An arginine projects from a helix of the target, with isoleucine, leucine and serine side chains close by, so a binder here meets charged, oily and polar groups together. The target is the ascorbate-specific PTS system EIIA component from Bacillota.

Target sequence: MIKKEHIKTIESVGSWEEAIWIASEPLLQDQSITEQYVQKMISNVREMGPYIVISNDIAIPHARPEDGVLKTAVALLKLKDRVVFSPEKSVNTILVLAGSSNGSHINILRDISMILSNKENYQKLIDADDVNVLYTILNGKEV

Our 65-residue minibinder lays two helices against this surface.

Starting sequence: QRFNDEGGFFLYLGYIYKGAPDEEKKEMKKMLENFRKIAKHIAKDEEELKEFNDFIDKVEEVIDQ

Folding the sequences together gives this model.
Amino acid sequence: MIKKEHIKTIESVGSWEEAIWIASEPLLQDQSITEQYVQKMISNVREMGPYIVISNDIAIPHARPEDGVLKTAVALLKLKDRVVFSPEKSVNTILVLAGSSNGSHINILRDISMILSNKENYQKLIDADDVNVLYTILNGKEV
Amino acid sequence: QRFNDEGGFFLYLGYIYKGAPDEEKKEMKKMLENFRKIAKHIAKDEEELKEFNDFIDKVEEVIDQ
Repeated sequence: MIKKEHIKTIESVGSWEEAIWIASEPLLQDQSITEQYVQKMISNVREMGPYIVISNDIAIPHARPEDGVLKTAVALLKLKDRVVFSPEKSVNTILVLAGSSNGSHINILRDISMILSNKENYQKLIDADDVNVLYTILNGKEV
Repeated sequence: QRFNDEGGFFLYLGYIYKGAPDEEKKEMKKMLENFRKIAKHIAKDEEELKEFNDFIDKVEEVIDQ
């Protein structure tokens, strides 16, 4: 589901907007998405609040295919120091979803939700700070 | 207030997929069932779990219209 080159681990970011930009950098570099897509993900959070924060650990930035997805792709940014989206919402794991169609988009969400639905896989994902471990969890053997 | 009024993760998905083809609705329902399982291990108490499931129920209602 995710290329190893789309996984980054860094110490910290200055803002949640920066987190989304940094998480998106591999997708921009390989032309999976446009800068418009990143801008739209950020504006969605500004307009609708931090709806992309699904737990105390994970945010899943996304927008619509027509907002600038060129190729279906996923990226992950792991932060050693959490980033704050709001006073009650902070995360250490940012999963950028880029679906080139609504079908691809929901398929990515289904696959990610399946991985996270197993408590051990969820815990391993939020605790890991190694690219190879993160890659294995997201692309590994079925749980 | 909860998942940010209309900005909740599940409500956003519900509006995107309202009126979607049956195959996409089927995958959406699989995703929603997975999130019910996720809620069981991330919700801090029964009240938060109920709020999580209430949002999922609303999304299922929206996509079945």

All structures and outcomes here are computed rather than measured, and real binding may differ. Each round makes substitutions in the best design so far, called the reference.

## Round 1: Two charges

Does the binder bind better with Glu27Leu and Lys30Glu? Yes, better, by prediction. The salt bridge to the target's Arg110 moves from binder position 27 to 30, where glutamate replaces a like-charged lysine. Leu27 lies against the target's Ile106 and Asn107. Each position plausibly now suits its neighbours, though we cannot divide the credit. Both substitutions enter the reference.

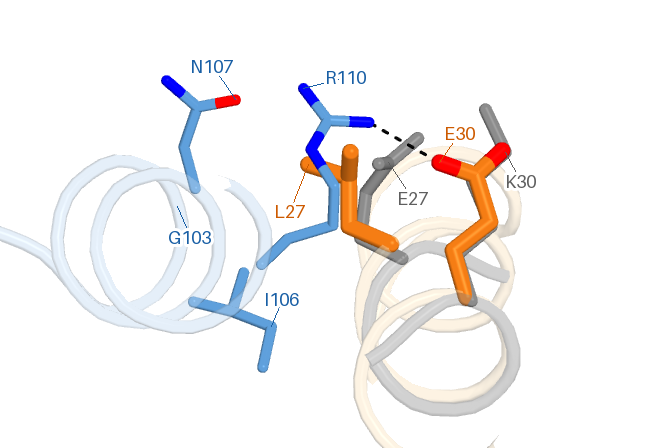
Glu27Leu and Lys30Glu near Ile106, Asn107 and Arg110, with old side chains gray, new ones orange and target residues blue. The close-ups each come from a single predicted structure, whose polar contacts are dashed; only those that persist from model to model count as bonds in the text.

## Round 2: Shorter side chains

Is there any penalty from Glu6Asp with Ile38Val? None is predicted, and no bonus either. The binder's loop gives up a glancing contact with the target's Lys89. Val38 loses the target's Ser113 but keeps Leu116 and Ser117, which may suffice. The reference stands.

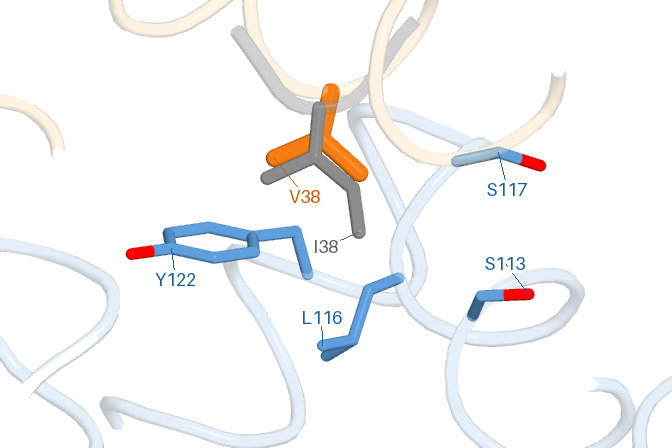
Ile38Val beside the target's Ser113, Leu116 and Ser117.

## Round 3: Two alanines

What should we expect from Leu27Ala with Phe35Ala? Binding is likely much impaired relative to the reference. Ala27 still reaches the target's Ile106, but Ala35 loses the ring's contacts with Ile54 and Ser113. That makes the missing ring the likelier cause, although this pair cannot prove it.

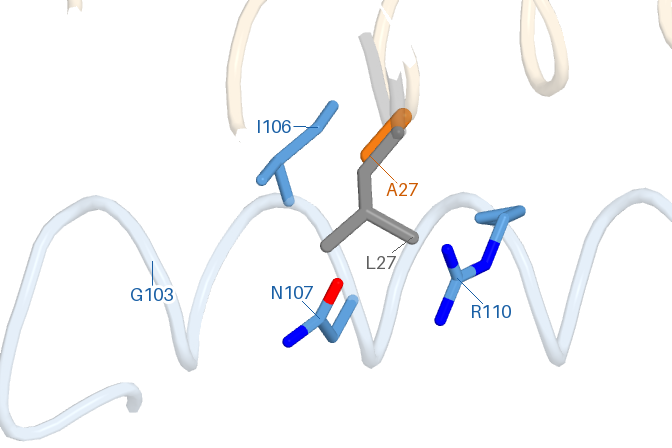
Leu27Ala beside the target's Ile106, Asn107 and Arg110.

## Round 4: Loop and second helix

Are Glu6Ile and Glu30Lys together positive, negative or null for affinity? Negative, the prediction says. Ile6 gains a hydrophobic contact with the target's Ile54, while Lys30 forfeits the salt bridge and only grazes Arg110. Placing two positive charges together again probably outweighs anything the loop gains.

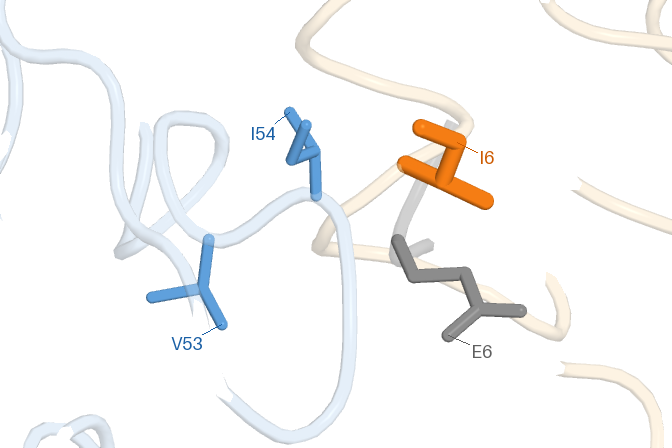
Glu6Ile near the target's Val53 and Ile54, with the old binder laid onto the new pose.

## Round 5: One in each helix

Is the variant with Phe9Asp and Lys37Val a stronger binder? No, it is predicted to be weaker. The binder's Phe9 rests against the target's Tyr51 and His62, whereas the small, charged aspartate finds no lasting partner. Val37 retains contact with the target's Ser117, so suspicion falls mainly on position 9.

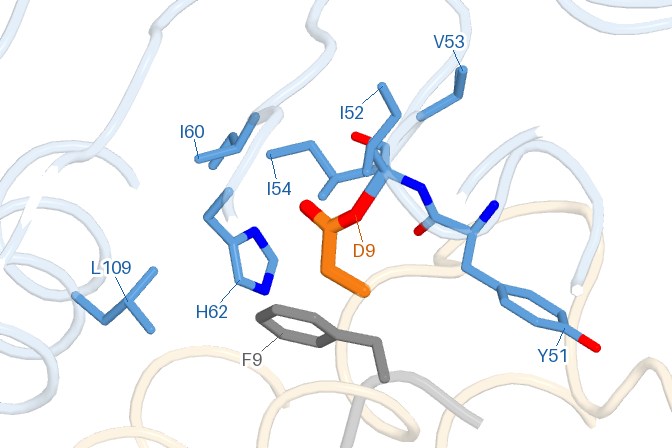
Phe9Asp among the target's Tyr51, Ile54, Ile60 and His62.

## Round 6: Alanine and arginine

Would a colleague be justified in expecting poorer binding from Glu30Ala with Lys37Arg? Yes, modelled binding is far poorer. Ala30 cannot pair with the target's Arg110, Arg37 meets Ser117 just as lysine does, and the binder shifts on the target. The lost salt bridge may help hold the helix in place.

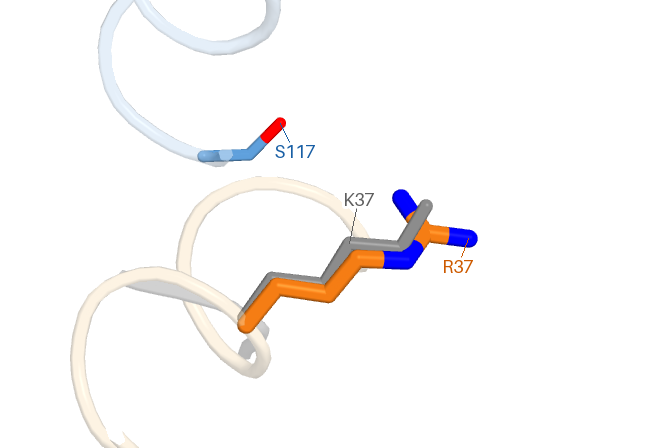
Lys37Arg beside the target's Ser117.

## Round 7: Neighbouring positions

Does the binder do better with His41Ala and Ile42Met? No, it is predicted to do far worse. In the reference, His41 hydrogen-bonds to the backbone of the target's Leu116 and touches Ser117, Lys119 and Tyr122, while Ile42 meets the target's Ser55 and Tyr122. The variant cannot be placed reliably, so we have no new contacts to explain the loss.

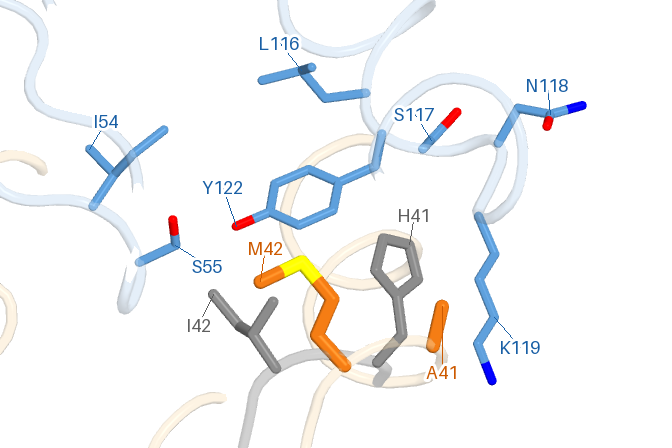
His41Ala and Ile42Met with the target's Ser55, Leu116, Lys119 and Tyr122.

## Round 8: Ring to amide

Does Phe35Gln carry a penalty? Yes, a large computed one. Glutamine merely brushes the target's Ile54 and Ser113, where phenylalanine sits snugly. This single substitution shows that position 35 matters by itself, presumably because a flexible polar group cannot replace a broad hydrophobic ring there.

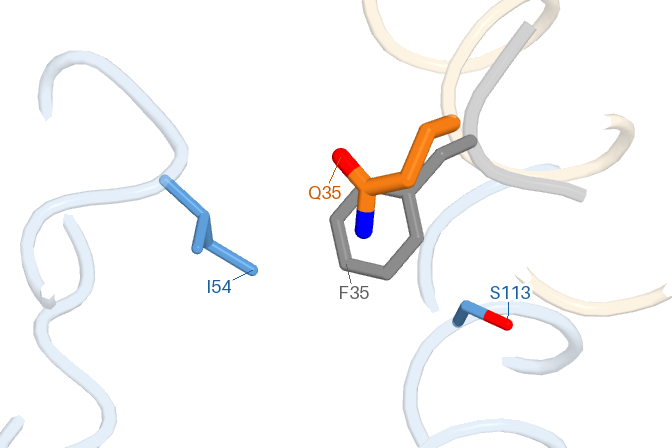
Phe35Gln facing the target's Ile54 and Ser113.

## Round 9: A loop serine

What outcome do we expect from Asp5Ser? Binding is likely comparable to the reference. Asp5 has no stable partner, and serine gains a hydrogen bond to the target's Lys89. Such a bond may earn little because it competes with water. The substitution is not kept.

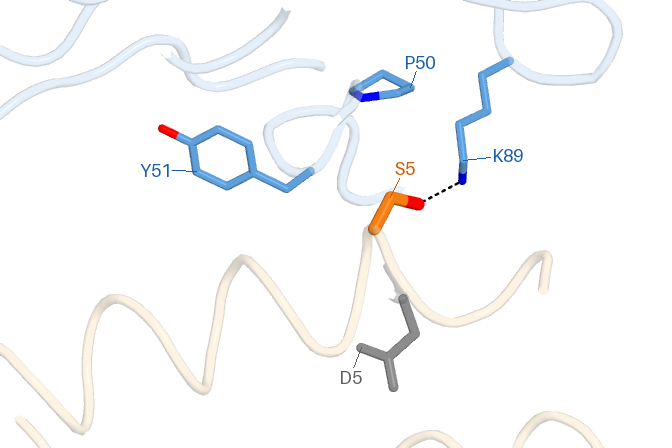
Asp5Ser near the target's Lys89, with the old binder laid onto the new pose.

## Round 10: Glutamate out, glutamate in

How would you rate Glu24Ile with Lys37Glu for affinity? Strongly negative, by prediction. Glu24 touches the target's Asn102 and hydrogen-bonds to the backbone of Gly103. Isoleucine cannot make that bond and leans on the target's Ile106 instead, while Glu37 still contacts Ser117. The lost backbone bond is a plausible cause, but the charge reversal at 37 may contribute.

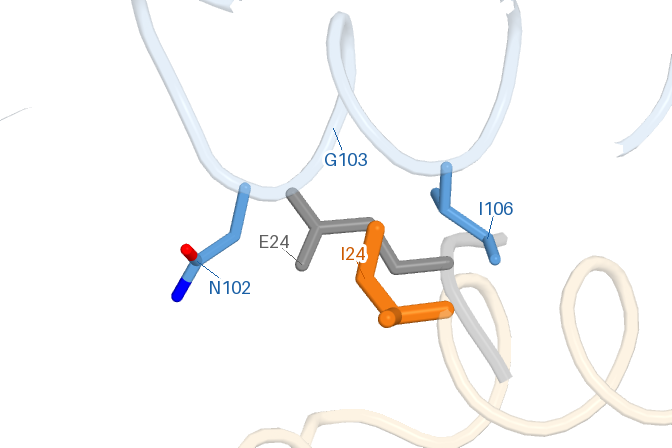
Glu24Ile near the target's Asn102, Gly103 and Ile106.

## Round 11: An unbranched chain

Is the Ile38Met variant a stronger binder? Yes, stronger, as modelled. Isoleucine touches the target's Ser113, Leu116 and Ser117; methionine keeps Leu116 and trades the serines for Tyr122. The longer, flexible chain probably benefits from reaching that aromatic ring.

The binder's Ile16 and Phe35 also gain contacts, with the target's Arg64 and Leu116 respectively, but both appear in round 2 without benefit. Ile38Met joins the reference.

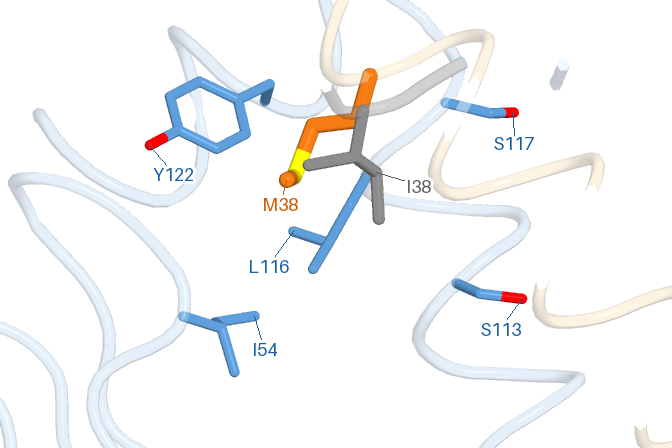
Ile38Met among the target's Ser113, Leu116, Ser117 and Tyr122.

## Round 12: A charge reversal

Is there a cost to Glu6Lys? None is predicted, nor any gain. Neither side chain holds a contact with the target, which may be why the charge makes so little difference. We keep Glu6.

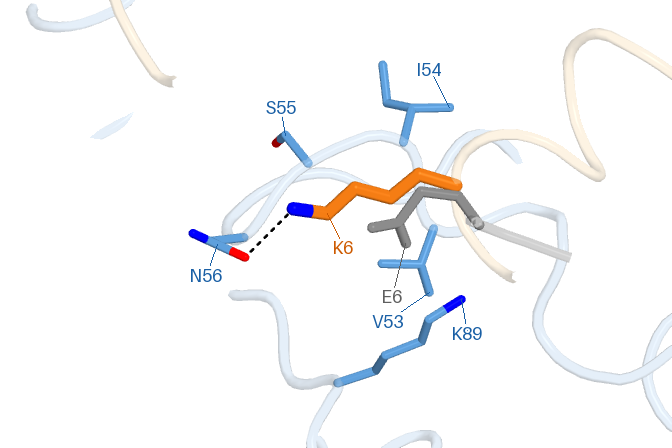
Glu6Lys with the target's Ile54, Asn56 and Lys89.

## Round 13: The loop serine again

What do we expect from Asp5Ser now that Met38 is present? Binding is again likely comparable to the reference. Aspartate skims the target's Lys89, and serine hydrogen-bonds to it, while the binder's Ile16 slips off Arg64. The extra bond brings no evident advantage, and Asp5 stays.

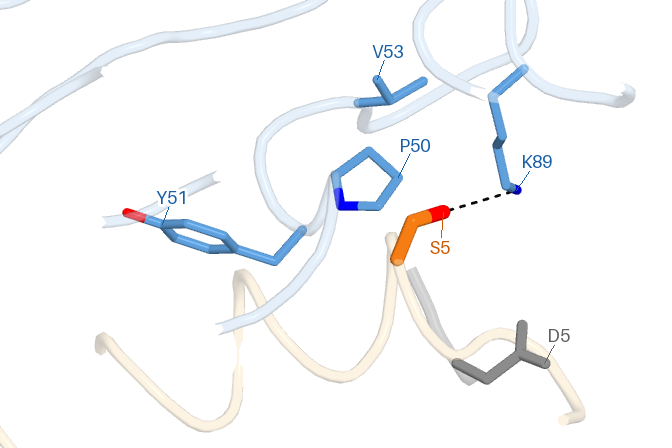
Asp5Ser near the target's Val53 and Lys89, with the old binder laid onto the new pose.

## Round 14: Serine and phenylalanine

Is Asp5Ser with His41Phe positive, negative or null for predicted affinity? Null, most likely. Ser5 makes only faint contacts. Phe41 loses the hydrogen bond to the target's Leu116 but keeps Asn118, Lys119 and Tyr122 and adds Ser117, so its packing may compensate. Neither substitution is adopted.

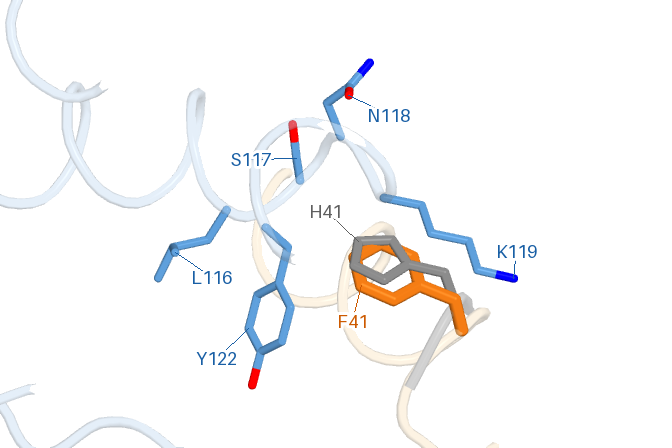
His41Phe beside the target's Leu116, Lys119 and Tyr122.

## Round 15: Longer side chains

Suppose a colleague thinks Glu24Arg with Leu27Met weakens binding: do you agree? The prediction does, by a wide margin. Arg24 loses the backbone bond to the target's Gly103 and hardly reaches it or Asn102. Met27 keeps the target's Ile106 and exchanges Arg110 for Asn107. As in round 10, the loss of Glu24 is suspect, though again it is not isolated.

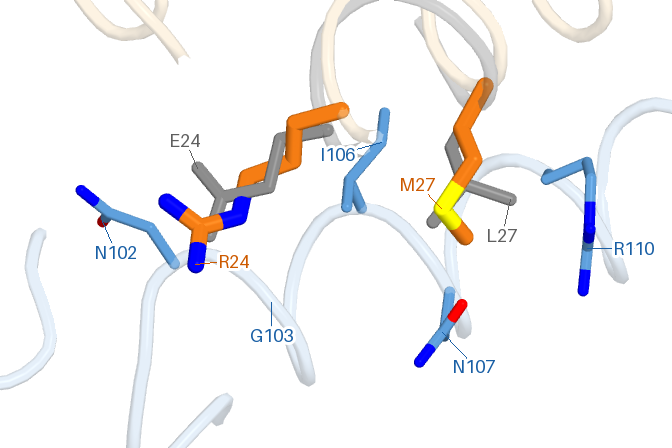
Glu24Arg and Leu27Met near the target's Asn102, Gly103, Ile106 and Arg110.

## Round 16: Phenylalanine alone

Does His41Phe by itself improve binding? No, predicted binding is about the same. Once more the ring stays against the target's Lys119 and Tyr122 without the bond to Leu116, suggesting that this bond is dispensable when a ring fills the space. His41 remains.

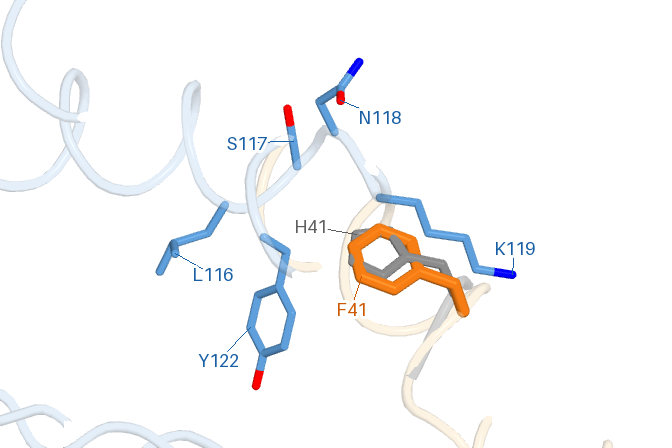
His41Phe with the target's Leu116, Ser117, Asn118, Lys119 and Tyr122.

## Round 17: A smaller ring

Is there a penalty from Tyr12His? None is computed, and no bonus either. Both rings lie against the target's Met48 and Tyr51, so the smaller one seems adequate. The reference is unchanged.

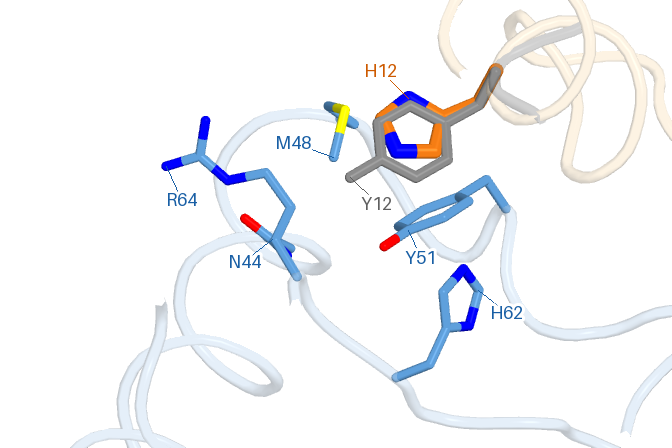
Tyr12His beside the target's Met48 and Tyr51.

## What the target wants

The best design is that of round 11, carrying Glu27Leu, Lys30Glu and Ile38Met. It is predicted to bind better than the start, with a confidently modelled interface.

Final sequence: QRFNDEGGFFLYLGYIYKGAPDEEKKLMKEMLENFRKMAKHIAKDEEELKEFNDFIDKVEEVIDQ

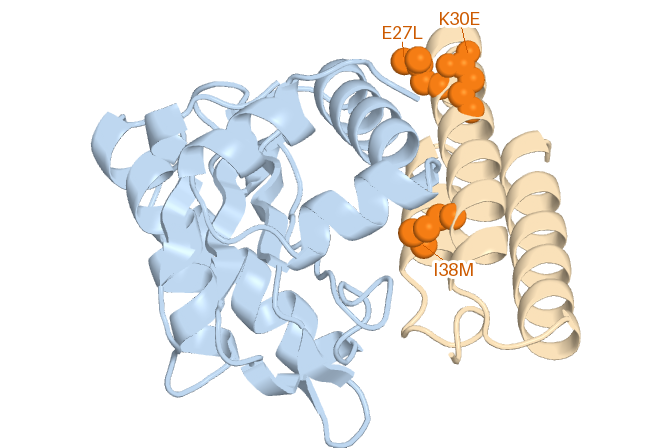
The final complex, with the target pale blue, the binder pale orange and the side chains that differ from the start as orange spheres.

The predictions favor hydrophobic bulk along the binder's second helix: phenylalanine at 35 against the target's Ile54 and Leu116, and methionine at 38 reaching Tyr122. Single substitutions support both. Paired substitutions point to glutamate at 30 for the target's Arg110, glutamate at 24 for the Gly103 backbone, leucine at 27 over Ile106, and phenylalanine at 9 against Tyr51 and His62.

Binder positions 12 and 41 accept either ring tried, and loop positions 5 and 6 offer no predicted gain. The changes to avoid are a small or polar residue at 35 and, less certainly, losing either glutamate, placing aspartate at 9, or combining alanine at 41 with methionine at 42.